The target was an IPExxxVDY family protein from Chitinophagia, possibly a single domain of it.

Target sequence: MSGKLILDQDAINENDFEGSRILGISAPIKNYQFCILLNQYMGFEFRFNPDHEIALKRKNRTYYFSMYEGTEPTTSIQHFVYHNQFDGEYLLPELKHMDFIWWIRGEWIEDEKVNDILQTVRDIKGVQMVAELTPDQIKNKGHLIFE

Its site combined a helical stretch bearing Tyr32, Ile36 and Gln40 with strands and loops presenting aromatic and charged side chains. An 85-residue minibinder met this surface mainly through its third helix, flanked by the second and fourth.

Starting binder: DVKEKLEELFEKLKGSKNIEEYLKLAQEFFDAYEEEEDDDDDDDDDPEIRREIERLPHEIAQEAYIVLRERGKTEALIRIFIKLN

Co-folded model of the target and the binder:
């Protein structure tokens, strides 16, 4: 089974993150456990998507980071949750203290919606911290782009 | 070998005939998976093998959520997965 190719072109394409909100979550919870808890608390029907796994090449090895996709039935907002670690490497190395990265992609994402998400995640058992991150300050955010 | 063990448990889980057996097999799978993850002394440094092994709990967790949610038993999911923390 081959992994996805490393995304290395136009990874700094700022248009992909325009209007986006990015959250970082610190939680000592396994990725599949976190996905179930998110579905229990949020109801976005997050699903593991093996076709959108992120592959990064490091030290002559390839590392694979799992990604979950969530949907909202009445909006065009897309939800992508990434496990920030695989076999000792990080998807976003500048954020080593975040276990999960949540990319909320859309064009008119209201602050109240994000605040509601932040509050709900804070209530999940085992979550130690959740914070909204500024996309412009995430050097490697292009690693979140798949396809 | 470890992958074969986990895949055998996965197939037993899919063949379960009732919800109580399903929950028991799911717990057995995650117990075995967690024991393997805690073993740092192994020959599974190959990223492709790690990748294949790490997909199995995702598939079971996703299927279990769907099955148990349809039956109104998502609390059982929490009990199983909280123990894995």
């Amino acid at each position: 089974m081959s992994g996805k190719l490393i995304l290395d072109q136009d990874a700094i394409n700022e248009n992909d993150f325009e209007g986006s909100r990015i959250l970082g979550i610190s939680a000592p919870i396994k990725n599949y456990q976190f996905c179930i808890l998110l579905n229990q608390y949020m109801g976005f029907e997050f699903r593991f998507n093996p076709d959108h796994e992120i592959a990064l090449k490091r030290k002559n090895r390839t590392y694979y980071f799992s990604m979950y996709e969530g949907t909202e039935p009445t909006t065009s907002i897309q939800h992508f949750v990434y496990h920030n670690q695989f076999d000792g490497e990080y998807l976003l190395p500048e954020l080593k203290h975040m276990d999960f990265i949540w990319w909320i992609r859309g064009e008119w994402i209201e602050d109240e919606k994000v605040n509601d998400i932040l509050q709900t995640v804070r209530d999940i058992k085992g979550v130690q911290m959740v914070a909204e991150l500024t996309p412009d300050q995430i050097k490697n955010k292009g690693h979140l782009i798949f396809e | 070998d470890v992958k074969e063990k986990l895949e055998e448990l996965f197939e037993k889980l899919k063949g379960s005939k009732n919800i109580e057996e399903y929950l028991k097999l799911a717990q057995e799978f995650f117990d075995a998976y967690e024991e393997e993850e805690d073993d740092d002394d192994d020959d599974d440094d190959d990223p492709e093998i790690r990748r294949e092994i790490e997909r199995l709990p995702h598939e079971i967790a996703q299927e279990a959520y769907i099955v148990l949610r349809e039956r109104g038993k998502t609390e059982a999911l929490i009990r199983i997965f909280i123990k894995l923390n």

All structures and binding outcomes here were computed, and none was measured. Every mutation was in the binder, and each round was compared with the parent sequence, the best design up to that point.

## Round 1: Y33F/F81M

Y33F/F81M was predicted to boost binding and became the parent sequence. Binder Phe33 still packed on target Tyr32. In helix 4, Met81 kept the contacts with target Gln33 and Ile36 and also reached Tyr32, perhaps because methionine is flexible. Binder Glu75 gained a hydrogen bond to target Gln40.

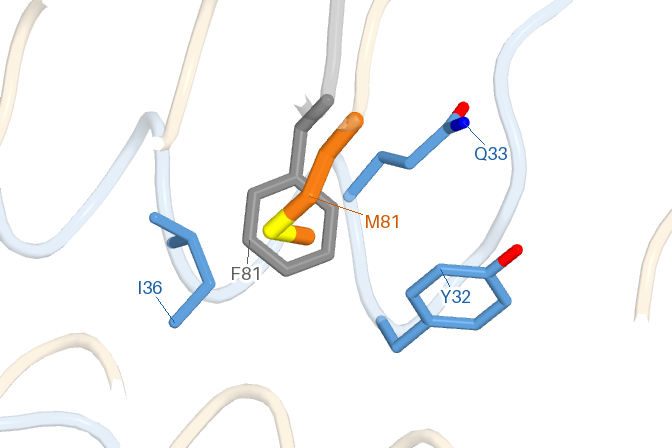
F81M beside target Tyr32, Gln33 and Ile36, with the old side chain gray, the new one orange and target residues blue. Throughout, dashed lines are the polar contacts of just the one model drawn; a bond that most other predictions lack is treated as absent in the text.

## Round 2: H58N

H58N gave what was expected to be a stronger binder, and it was kept. Midway along helix 3, asparagine retained histidine's packing on target Phe48 and Tyr68 and its hydrogen bond to Tyr68, but lost contact with Asn31 and Tyr32. A smaller polar group may have fitted more comfortably.

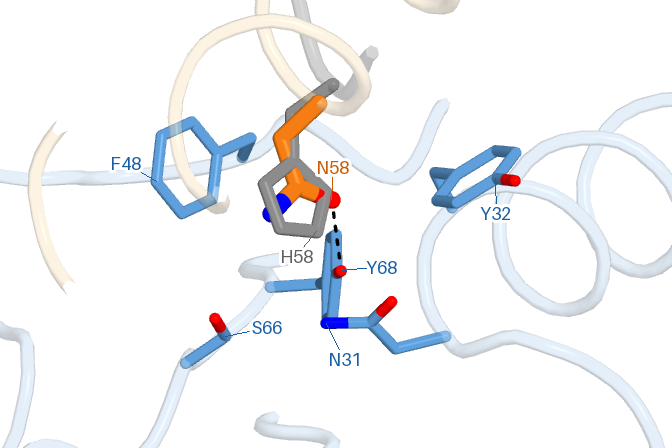
H58N among target Asn31, Tyr32, Phe48 and Tyr68.

## Round 3: E48D/R55H

E48D/R55H was predicted to diminish binding sharply, and no reliable complex emerged. Binder Glu48 had hydrogen-bonded to target Tyr64, while binder Arg55 had packed on Phe48 and Pro50 and formed a salt bridge with Glu53. Both replacements were shorter, and histidine is mostly uncharged, so either could have been responsible.

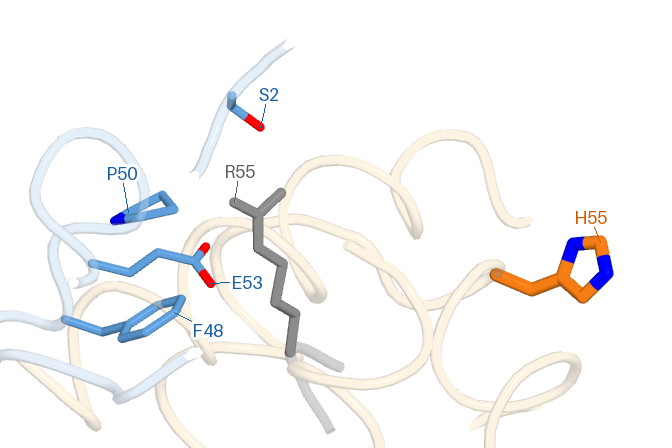
R55H overlaid on the parent's pose near target Phe48, Pro50 and Glu53.

## Round 4: F33Y/E75D

F33Y/E75D left predicted binding about the same, so the parent sequence stayed. Either ring packed on target Tyr32, and either acid hydrogen-bonded to Gln40, though binder Tyr65 lost a bond to the target backbone. Restoring tyrosine at no apparent cost hinted that Met81 had driven the first gain.

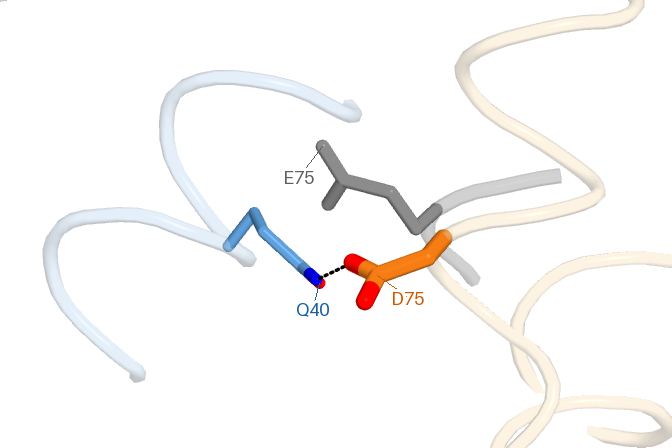
E75D next to target Gln40.

## Round 5: F30M

With F30M, the design was expected to be a much weaker binder. Methionine still touched target Tyr32, and binder Met81 lost its packing on Gln33, too little to explain the drop. The phenylalanine ring may have supported both Tyr32 and the binder's own helix packing.

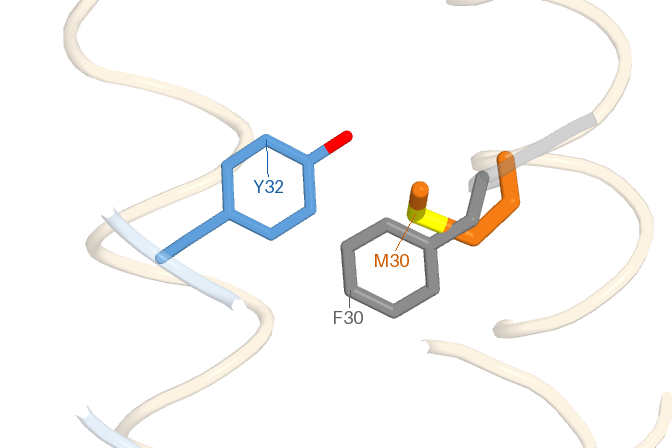
F30M against target Tyr32.

## Round 6: N58E/Y65H

N58E/Y65H was predicted to diminish binding severely, leaving the pose uncertain. Glutamate put a charge where binder Asn58 had met target Phe48 and Tyr68. Histidine shortened binder Tyr65, which had packed on Ile36 and Asn39 and bonded to the Asn39 backbone. Either change could have hurt.

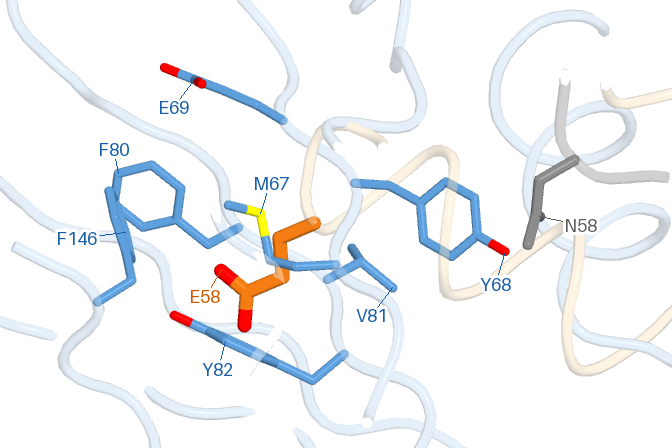
N58E superimposed on the parent's pose, with target Met67, Tyr68 and Tyr82 among the residues drawn.

## Round 7: N58Q/E75R

A far weaker binder was expected from N58Q/E75R, which could not be placed reliably on the target. Glutamine lengthened the amide that had bonded to target Tyr68, and arginine reversed the charge beside Gln40. Crowding at binder position 58 was plausible, but the two effects could not be separated.

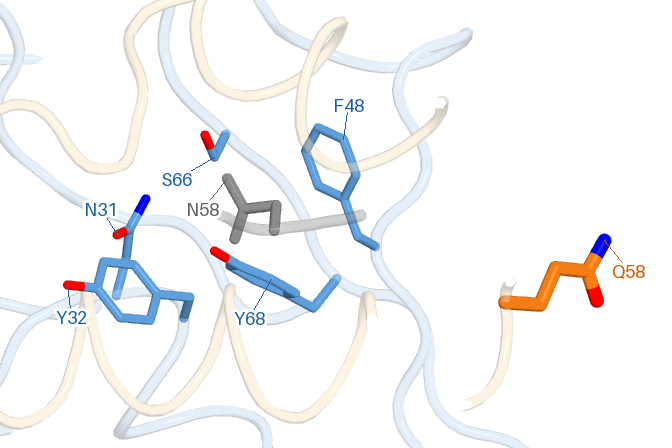
N58Q laid onto the parent's pose near target Tyr32, Phe48 and Tyr68.

## Round 8: R50K

R50K made little difference to predicted binding and was not adopted. Lysine, also long and positive, reproduced arginine's packing on target Phe86 and Asp87 and its salt bridge with Asp87.

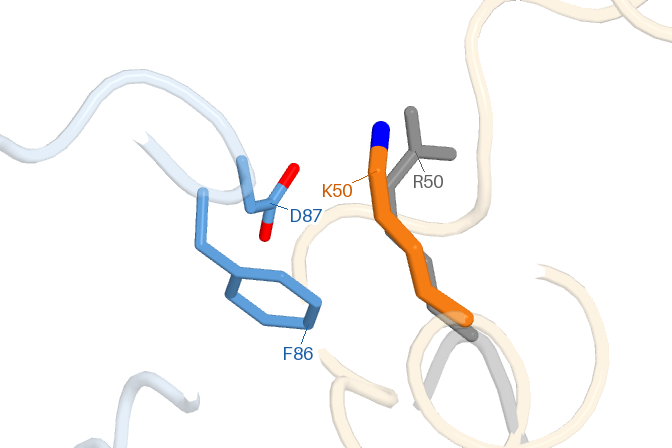
R50K beside target Phe86 and Asp87.

## Round 9: E48Q/R51K

E48Q/R51K was predicted to diminish binding greatly, with no dependable pose. Both binder residues had contacted target Tyr64, and Arg51 had also paired with Glu53. Losing the acid's charge or arginine's broad, flat tip may have disrupted this cluster.

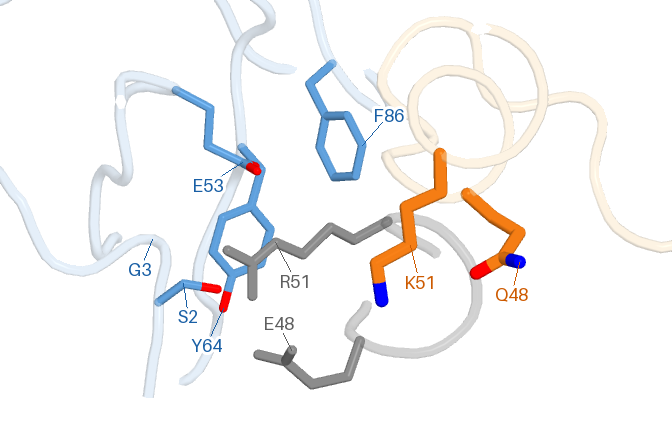
E48Q and R51K overlaid on the parent's pose near target Glu53, Tyr64 and Phe86.

## Round 10: D43E/I82L

D43E/I82L was expected to make a stronger binder and was carried forward. Binder loop position 43 had no lasting target contact with either acid, while Leu82 packed on target Gln33 and Leu37 as isoleucine had. The contacts left the gain unexplained, although leucine generally suits helices better.

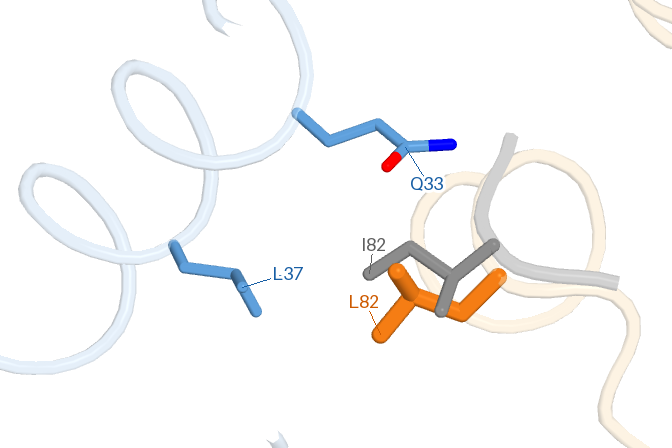
I82L against target Gln33 and Leu37.

## Round 11: R69N

R69N was predicted to diminish binding. Binder Arg69 had formed a salt bridge with target Glu45, whereas the short, neutral asparagine made no consistent contact. That lost pairing was the likely cause.

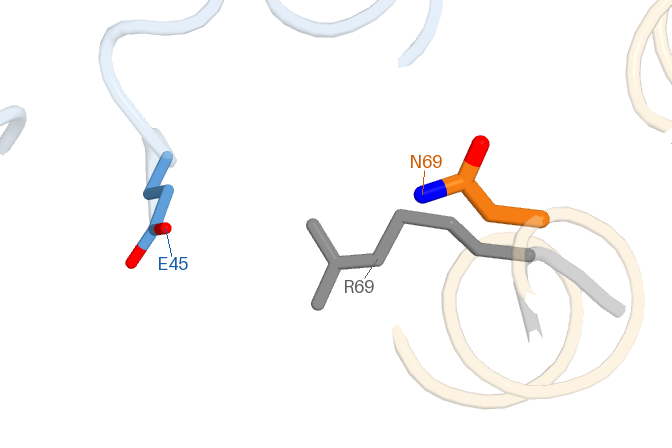
R69N near target Glu45.

## Round 12: E54N/P57V

A boost in binding was predicted for E54N/P57V, which became the parent sequence. Binder Glu54 had rested on target Phe86, but Asn54 hydrogen-bonded to Asn31 and Ser66. Val57 kept proline's contact with Tyr32 while restoring a backbone NH to helix 3. Binder Arg55, Asn58 and Tyr65 also gained contacts, suggesting a better-seated helix, though neither mutation could be credited alone.

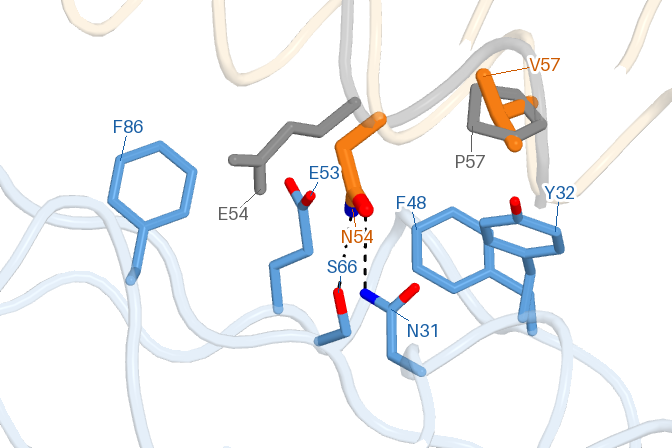
E54N and P57V with target Asn31, Tyr32, Ser66 and Phe86.

## Round 13: E37T/I66L

Predicted binding was essentially unchanged by E37T/I66L, and the parent sequence stood. Threonine gave up the salt bridge to target Lys30, and leucine lost a marginal contact with Arg47. Binder Tyr65 also lost a hydrogen bond to Gln40. These contacts seemed dispensable.

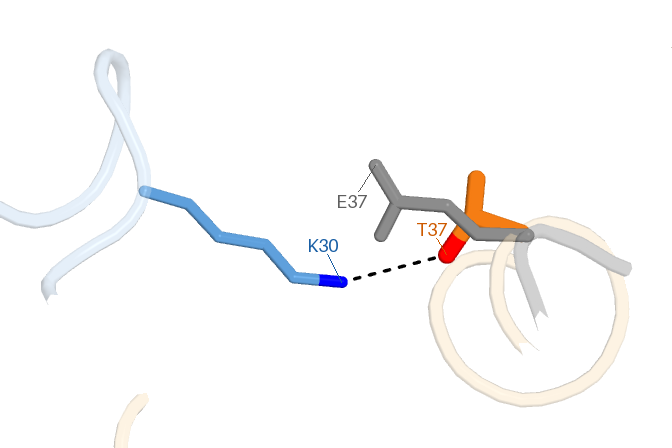
E37T near target Lys30.

## Round 14: R51K/Q62N

R51K/Q62N was expected to yield a much weaker binder. Binder Lys51 still packed near target Glu53 and Tyr64 but formed no salt bridge. Binder Gln62 had packed on Arg47 and bonded to the Phe48 backbone, whereas Asn62 only grazed that region. Two polar anchors were thus lost together.

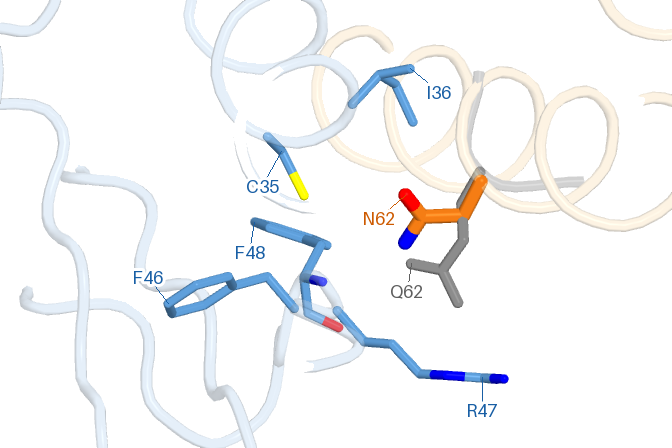
Q62N near target Phe46, Arg47 and Phe48.

## Round 15: R50N/L84E

R50N/L84E had no clear effect on predicted binding and was set aside. Binder Asn50 replaced the salt bridge to target Asp87 with a hydrogen bond, losing the Phe86 packing but also a like-charge approach to Arg61. Binder Glu84 added a salt bridge to Lys125. Gains and losses may have cancelled.

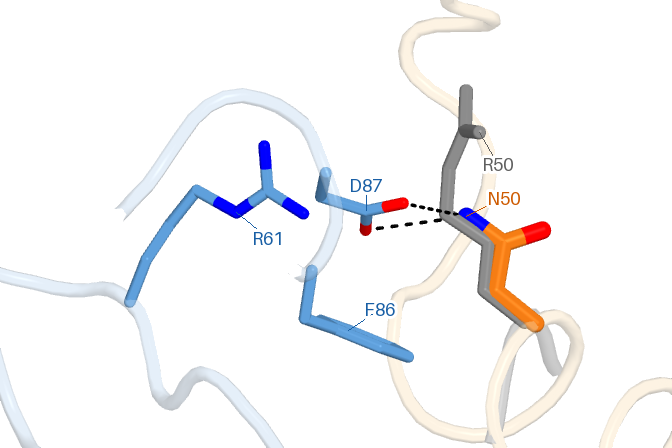
R50N among target Arg61, Phe86 and Asp87.

## Round 16: I66K

With I66K, binding was predicted to stay about level, and the parent sequence remained. Isoleucine had only brushed target Arg47, and lysine found no regular partner, so this position probably contributed little.

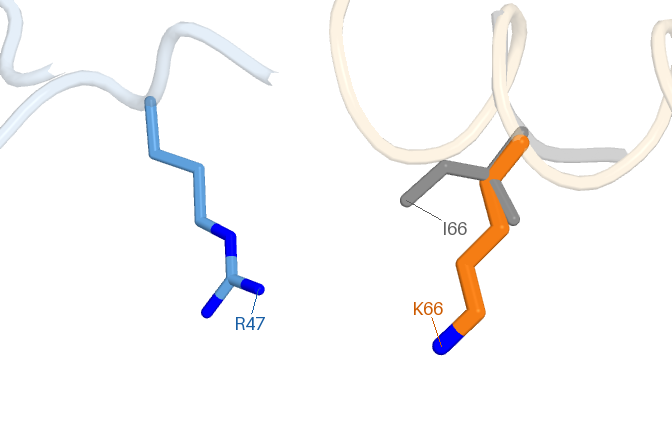
I66K near target Arg47.

## Round 17: Q62N

Q62N alone was predicted to diminish binding. Asparagine, one methylene shorter, apparently could not reach the target Phe48 backbone, and binder Arg55, Asn58 and Tyr65 each lost a contact. The drop was smaller than in round 14, suggesting that R51K had added its own penalty there.

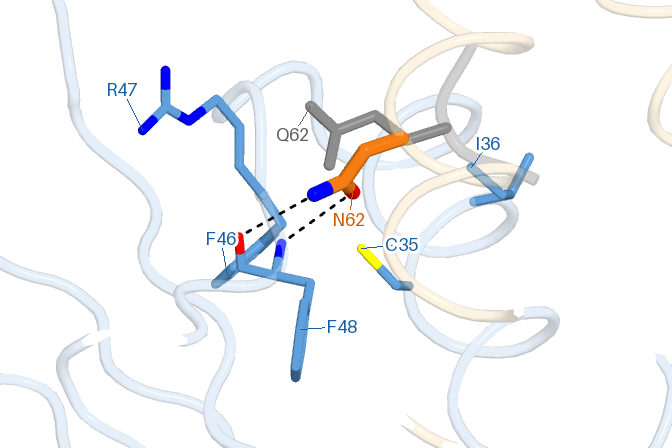
Q62N with target Cys35, Arg47 and Phe48.

## The resulting design

The best design came from round 12 and carried Y33F/D43E/E54N/P57V/H58N/F81M/I82L. It was expected to be a much stronger binder than the start, with a confidently modelled interface.

Final binder: DVKEKLEELFEKLKGSKNIEEYLKLAQEFFDAFEEEEDDDDDEDDDPEIRREINRLVNEIAQEAYIVLRERGKTEALIRIMLKLN

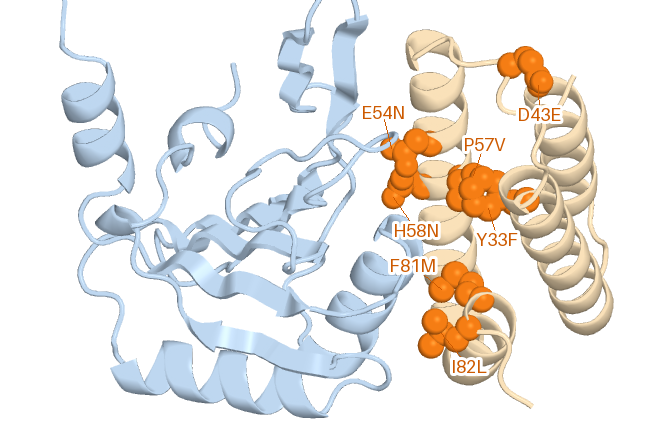
The final complex, with the target pale blue, the binder pale orange and mutated side chains as orange spheres.

## What the target wanted

The predictions favored a nonpolar cover for target Tyr32 and its helix: binder Phe30, an aromatic at 33, Val57, Met81 and Leu82. Along helix 3, they favored polar groups of the right length: a compact Asn58 at target Tyr68, Gln62 reaching the Phe48 backbone, and Arg69 pairing with Glu45. With less certainty, since they were changed only in pairs, they supported binder Asn54 at target Asn31 and Ser66, Glu48 at Tyr64, Arg51 and Arg55 at Glu53, and Tyr65 along Ile36, Asn39 and Gln40.

Binder positions 37, 50, 66 and 84 appeared tolerant. The predictions argued against removing the Phe30 ring, shortening Gln62 or replacing Arg69 with a short neutral residue and, more tentatively, against lysine at 51 or glutamate or glutamine at 58.